A binder at this site on a bacterial peptidyl-prolyl cis-trans isomerase has to satisfy two kinds of chemistry at once. Acidic side chains, which need compensation when they lose contact with water, lie beside aromatic and aliphatic groups that offer nonpolar surface. The binder here is a nanobody, and both chains are numbered sequentially, without an antibody numbering scheme. All structures and outcomes come from computation rather than measurement.

Target sequence: MRTAQSGDIVFIHYIGTLDNGRIFDSTTDEAPLRFTIGKNEIFPALERQIIGMRPGEARNILIAAADAYGPRRAENMLTLGRDSFPADRPISVGQKLRLEFNGSAERVMLVVEVTDAHVVLDGNHPLAGCDLTFALRLDGIENA

Starting nanobody: EVQLVESGGGLVQAGGSLRLSCVASGIDIEFYTIAWYRQPPGNERDWVATIRFTGPSYADSVKGRFTVSRDNAKNTLYLQMNSLEPEDTATYYCWDKYIDIWGQGTLVTVSS

Co-folded model of the target and the binder:
């Protein structure tokens, strides 16, 4: 029985959930996800768990935040004085703002706190800090 | 507060091309998995394409003819439809899998 190995093109289905049970992604009503093992097309930790699987095999795979989108990082947070923003434009929590940094293209950041003096912005991935669970089935291996 | 708005639909001859847009507000599309679906007249919605962190994926019926892409600066997802056929006639929707929000749709009619 052939098992998935590095260099193989494989087909998978999965349902991805957070620790609170919320689904963050699934392939349920789609074609299987096709990728080549060893090409960094998916999280390396998830890829390692697929190596050795047989076609038709299913697994529940936990990917810790460090191996997924990473921890939430303080350097991705920014606190600006309220006077850095136009006085006539309201700023509210949940708003996305485009900011230009020296020598860099614009970044989109999420407003997470607003006070009379400050606005706190978050540039972390929405799933940073989250462990991810994949209920995954290997549908097949396409030899390459 | 989170909205997806499709546009770019219209009437096109068979063999022609159209580019659909899905403009998002209230989320940053770079970080979300968003899919295109279509609903032919009198039928259920069918999956067309999804863009996620692994890149795009396509239904067999559109593979090679349709390309999904995104412009993060404009917070917009695109569906480039080439070599259109009458069976591509449908209302096209974008859908965010994480938030479970659908757009209002844009009608594409392909005449023979």
């Amino acid at each position: 029985m052939r098992t998935a190995q590095s260099g193989d093109i494989v087909f998978i289905h999965y349902i991805g959930t957070l620790d609170n049970g919320r689904i963050f992604d699934s392939t349920t009503d789609e074609a299987p996800l096709r990728f080549t093992i060893g090409k960094n097309e998916i999280f390396p930790a998830l890829e390692r768990q697929i190596i050795g699987m047989r076609p038709g095999e299913a697994r529940n795979i936990l990917i810790a935040a460090a191996d997924a989108y990473g921890p939430r990082r303080a350097e991705n947070m920014l606190t600006l004085g309220r006077d850095s923003f136009p006085a006539d434009r309201p700023i509210s929590v949940g708003q996305k703002l485009r900011l230009e940094f020296n020598g860099s293209a614009e970044r989109v950041m999420l407003v997470v706190e607003v006070t009379d003096a400050h606005v706190v912005l978050d540039g972390n991935h929405p799933l940073a800090g989250c462990d991810l669970t994949f209920a995954l089935r290997l549908d097949g291996i396409e030899n390459a | 507060e989170v909205q997806l708005v499709e546009s770019g639909g219209g009437l096109v001859q068979a063999g022609g091309s159209l580019r659909l847009s899905c403009v998002a507000s209230g989320i940053d599309i770079e970080f979300y998995t968003i899919a295109w679906y279509r609903q032919p007249p009198g039928n259920e919605r069918d999956w067309v394409a999804t863009i996620r962190f692994t890149g795009p994926s396509y239904a067999d019926s559109v593979k090679g003819r349709f390309t999904v892409s995104r412009d993060n600066a404009k917070n917009t997802l695109y569906l480039q439809m080439n070599s259109l056929e009458p069976e591509d006639t449908a209302t096209y929707y974008c859908w965010d899998k994480y938030i479970d929000i659908w757009g209002q749709g844009t009608l594409v009619t392909v005449s023979s």

In the starting model, the nanobody's R52 and K97 face the target's acidic residues, while its F31, Y32, F53 and Y98 lie against rings and aliphatic side chains. This is the first working design, and each trial is compared with the working design of the moment.

The first trial, Y32→G + T50→P + T54→A, ranks far worse, and no reliable pose emerges. In the working design, Y32 of CDR1 rests on the target's P126. In CDR2, T50 hydrogen-bonds to the target's E30, and T54 touches its L33, E41 and I42. The substitutions remove a ring and two hydroxyls together, so their costs cannot be separated.

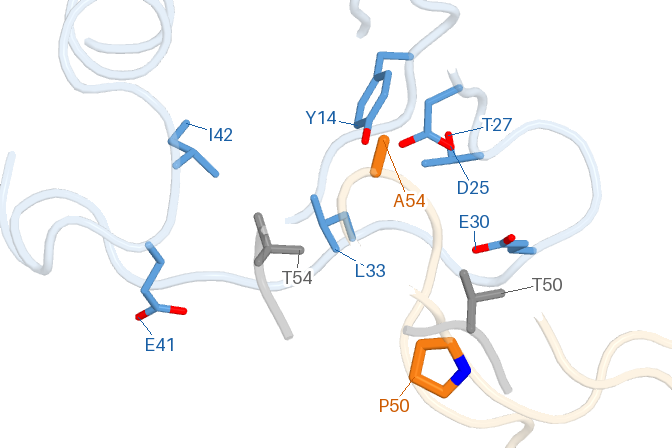
T54→A and T50→P near target E30, L33 and I42, overlaid on the earlier pose, with old side chains gray, new ones orange and target residues blue. Only one of the repeated predictions is pictured each time, with dashes for its possible hydrogen bonds; only those that persist from model to model count as bonds in the text.

K97→Y, in CDR3, is strongly disfavored by the calculation. The lysine forms a salt bridge with the target's E30, whereas the tyrosine variant cannot be placed with confidence. A neutral, rigid ring is probably a poor replacement for a flexible cation beside a carboxylate.

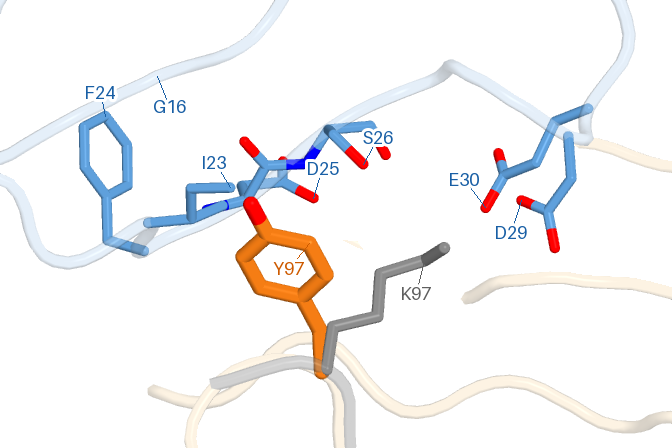
K97→Y on the earlier pose, near target D25, D29 and E30.

With D28→M + T33→Y + Y98→F, the nanobody is expected to be a much weaker binder, and its placement becomes uncertain. In CDR1, D28 only grazes the target and T33 sits against the target's D25. Y98 of CDR3 hydrogen-bonds to the target's R22 and lies against R22, F24 and L127. Crowding at 33 or the missing hydroxyl at 98 could each contribute.

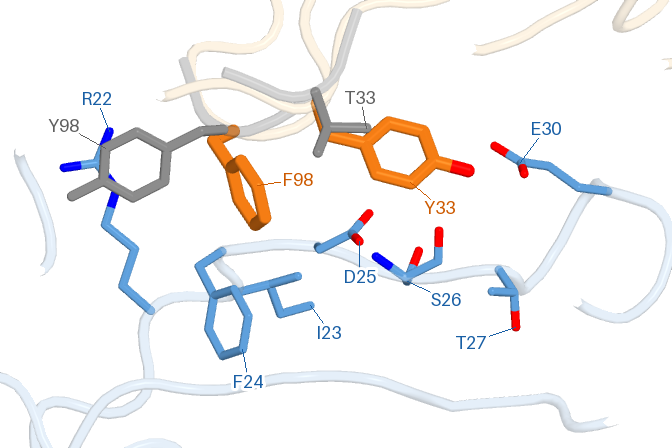
Y98→F and T33→Y on the earlier pose, near target R22, F24 and D25.

R52→S, in CDR2, ranks far worse and yields no dependable pose. The arginine forms salt bridges with the target's D25 and E30 and a hydrogen bond to its S26 backbone. One guanidinium group can serve several acceptors, and serine presumably lacks both the reach and the charge to take over.

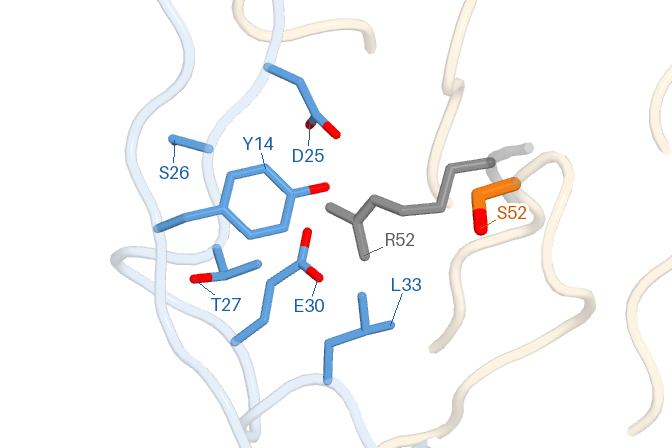
R52→S on the earlier pose, near target D25, S26 and E30.

The calculation heavily disfavors G26→S + D28→Q + Y32→R, all in CDR1, and settles on no clear binding mode. G26 has no persistent contact and D28 only brushes the target's K96 and V108, but Y32 covers its P126. Losing that ring is a plausible cause, although replacing a glycine may also alter the loop.

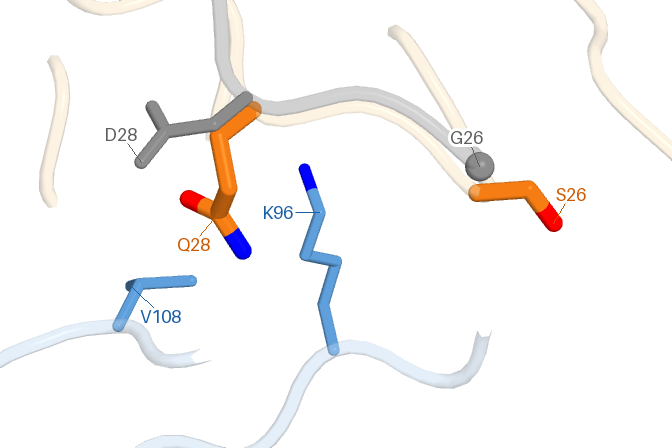
G26→S and D28→Q on the earlier pose, near target K96 and V108.

Y32→W + T33→D + Y98→K also ranks far worse, again without a trustworthy pose. It enlarges the ring on the target's P126, puts a carboxylate next to its D25, and brings a cation toward its R22. Repulsion between like charges is a reasonable suspicion, but no substitution is isolated.

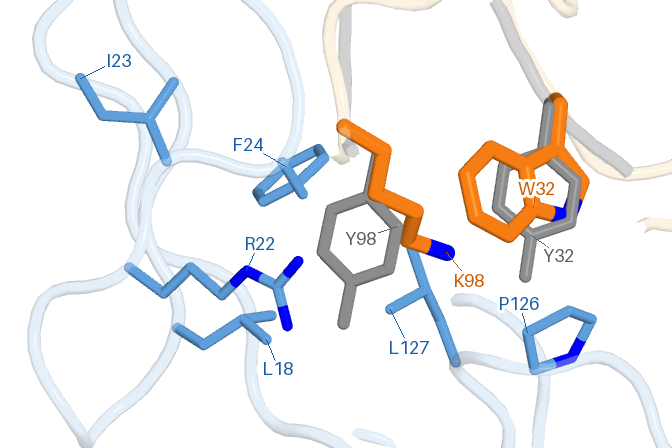
Y98→K and Y32→W on the earlier pose, near target R22, F24 and P126.

F53→W, in CDR2, is favored by the calculation and enters the working design. Phenylalanine touches the target's I42 and F43, while tryptophan keeps only the contact with F43. The larger indole may fill this nonpolar region better, but the contacts alone do not explain the gain.

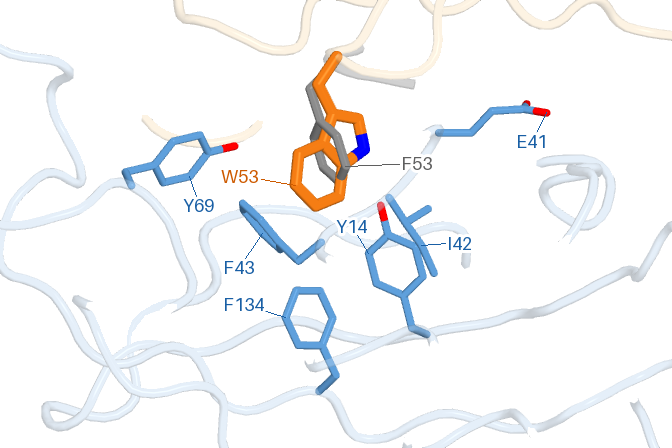
F53→W among target Y14, I42, F43 and F134.

Next door, T54→E gives what is expected to be a much weaker binder, with no well-defined pose. Threonine now rests on the target's I42. Glutamate would bring a negative charge to this nonpolar contact and close to the target's E41, and either could be costly.

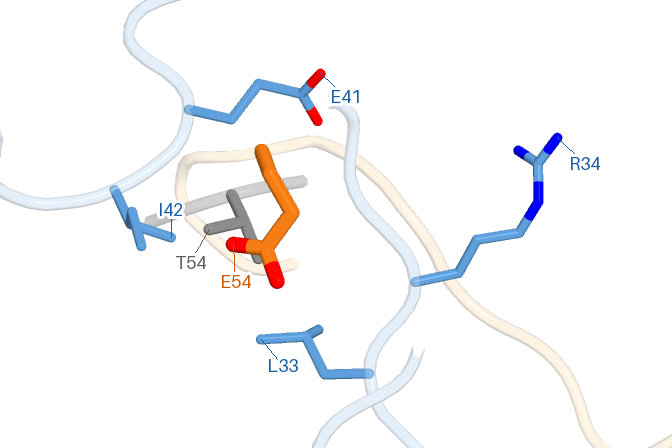
T54→E on the earlier pose, near target L33, E41 and I42.

D28→N + F31→P + R52→H ranks far worse and cannot be positioned reliably. In the working design, D28 now forms a salt bridge with the target's K96. F31 lies against the target's H125 and P126, with a backbone hydrogen bond to H125. The trial gives up that ring and two charges, including the arginine already found sensitive on its own.

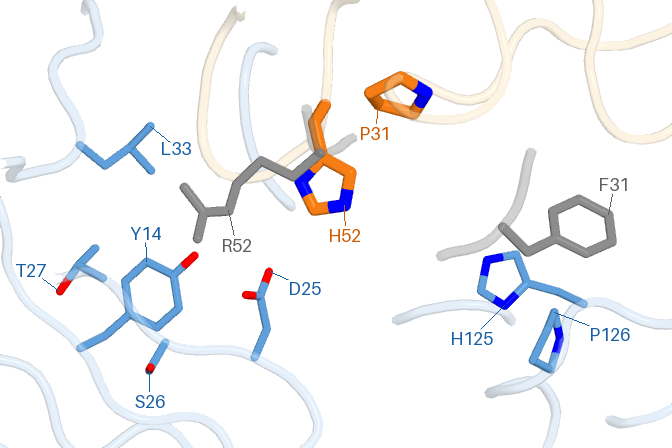
R52→H and F31→P, with target D25, S26, H125 and P126.

D28→S alone is disfavored by the calculation. The aspartate's packing and salt bridge with the target's K96 disappear, and serine finds no lasting partner. The ion pair therefore seems useful in this pose.

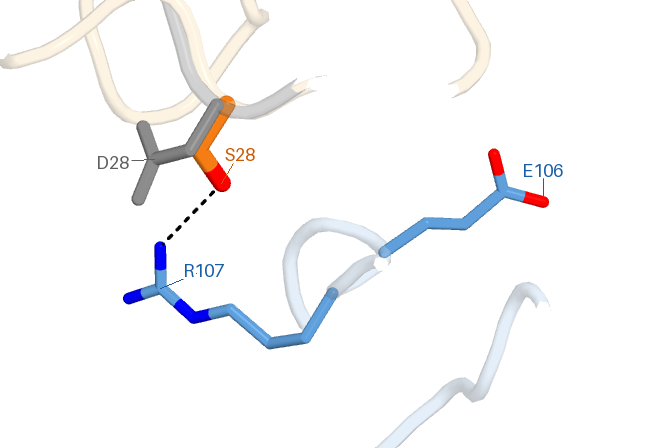
D28→S near target E106 and R107, with the old binder overlaid on the new pose.

The CDR1 combination G26→Y + D28→T + F31→H ranks far worse. The pose shifts, and Y26 meets the target's V108 in place of glycine's backbone hydrogen bond to its G94. H31 holds on to the target's H125 but not P126, which the nanobody's Y98 now touches. The nanobody's T28, N72 and N75 all lose contact with the target's K96, and the new contacts apparently fail to compensate.

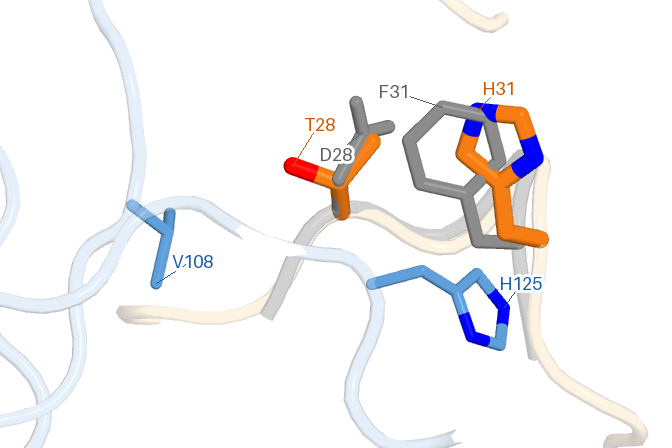
F31→H and D28→T with target V108 and H125, the old binder overlaid on the new pose.

T33→R is strongly disfavored, and the calculation finds no convincing pose. Threonine sits against the target's D25, so a cation might seem a natural partner. Arginine may simply be too long for a region that the nanobody's R52 and K97 already serve.

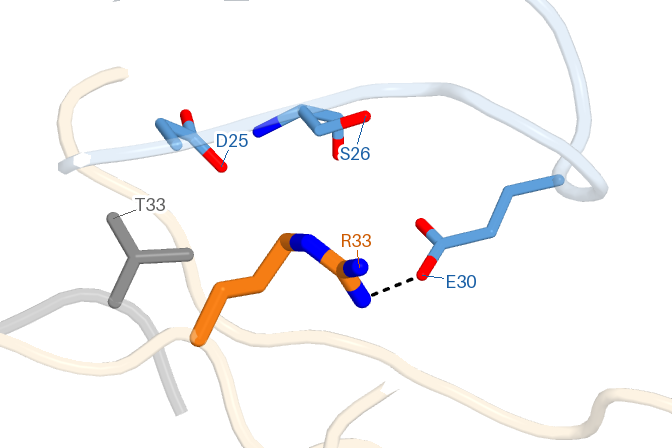
T33→R beside target D25, S26 and E30.

With F31→L, the nanobody is expected to be a weaker binder. Leucine still touches the target's H125 and P126, but the backbone hydrogen bond to H125 is gone. The flat phenyl ring may hold the main chain in a better position for that bond.

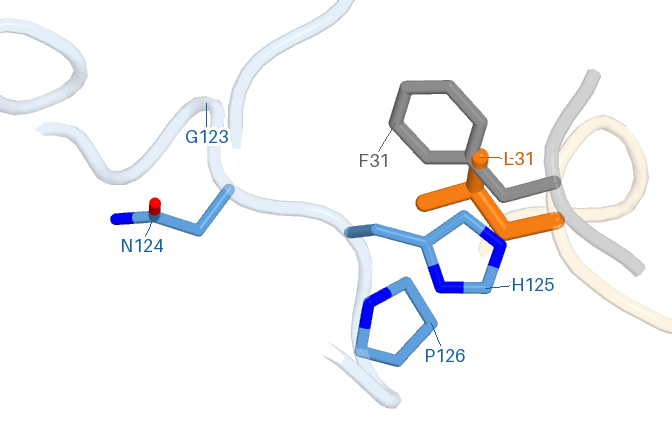
F31→L beside target H125 and P126.

K97→H ranks far worse and leaves the pose unresolved. Lysine here bonds to the target's S26 backbone as well as pairing with its E30. Histidine is shorter and mostly neutral, so this result, like the one for tyrosine, suggests a need for both charge and reach.

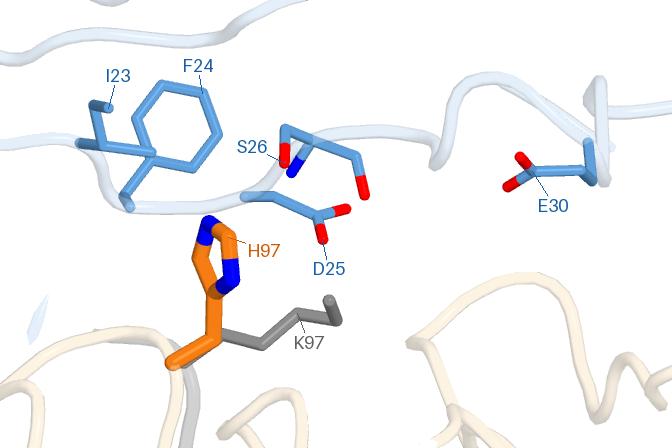
K97→H near target D25, S26 and E30.

G55→V, in CDR2, ranks better and joins W53 in the working design. Glycine has no steady contact, whereas valine lies against the target's L33, F35 and E41. The pose shifts, bringing W53 onto the target's L33 and separating the nanobody's D28 from K96 and its T33 from D25. The added nonpolar contact appears to outweigh these losses, so the D28 salt bridge is evidently dispensable in this arrangement.

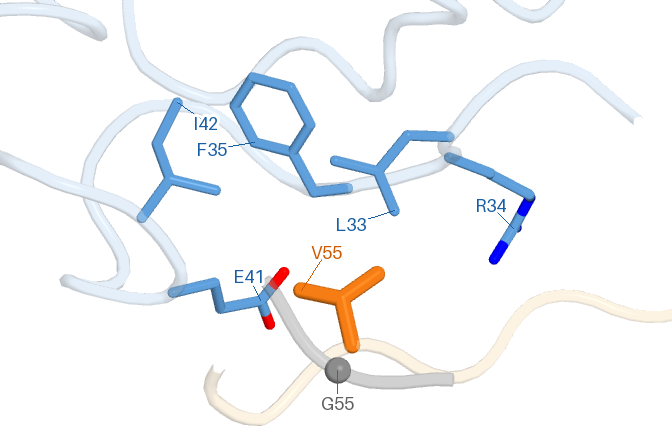
G55→V near target L33, F35 and E41, with the old binder overlaid on the new pose.

T33→I + S57→T + I99→L is favored by the calculation, and all three substitutions are kept. Each original residue barely reaches the target. Now I33 rests on the target's D25, and T57 of CDR2 hydrogen-bonds to its E30 while touching A31 and L33. L99 of CDR3 lies against the target's K96 and P126 and makes a backbone hydrogen bond to K96.

Elsewhere, the nanobody's G26 and I27 engage the target's V108, and its Y32 reaches H125. Its F31 stops packing against H125 and P126, and its W47 leaves A31. Small changes in shape seem to improve the fit, but the credit cannot be divided among them.

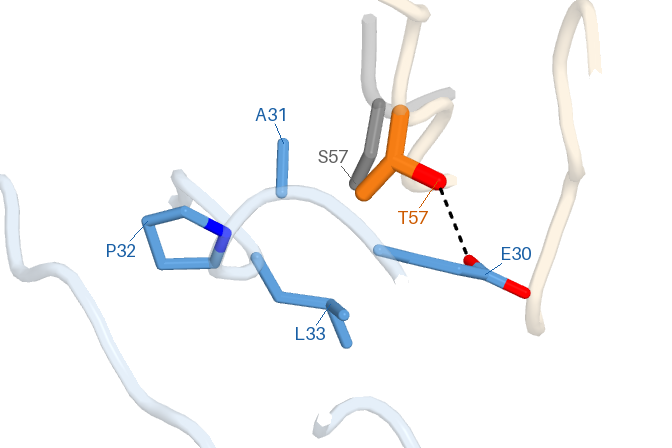
S57→T beside target E30, A31, P32 and L33.

The best design overall carries T33→I + F53→W + G55→V + S57→T + I99→L. It ranks far better than the start, and its interface is predicted with confidence.

Final nanobody: EVQLVESGGGLVQAGGSLRLSCVASGIDIEFYIIAWYRQPPGNERDWVATIRWTVPTYADSVKGRFTVSRDNAKNTLYLQMNSLEPEDTATYYCWDKYLDIWGQGTLVTVSS

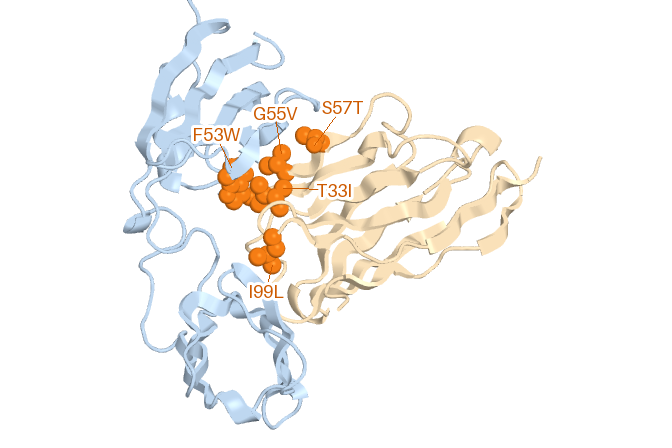
The final complex, with the target pale blue, the nanobody pale orange and side chains that differ from the start as orange spheres.

The predictions favor a binder that meets the target's acidic pair with long cations. In the final model, R52 bridges the target's D25 and E30 and K97 pairs with D25, while the hydroxyls of T50 and T57 bond to E30. Beside this network they favor nonpolar bulk, with W53 among the target's Y14, L33, I42, F43 and F134, and V55 against its L33 and F35. The target's H125 and P126 are covered by the rings of Y32 and Y98, with L99 also on P126 and the backbone of F31 bonded to H125.

The calculation disfavors shortening or neutralizing the cations at binder positions 52 and 97, placing glutamate at 54, and exchanging phenylalanine for leucine at 31. Position 33 accommodates compact, branched threonine or isoleucine but is a poor place for arginine, even with a target carboxylate next to it.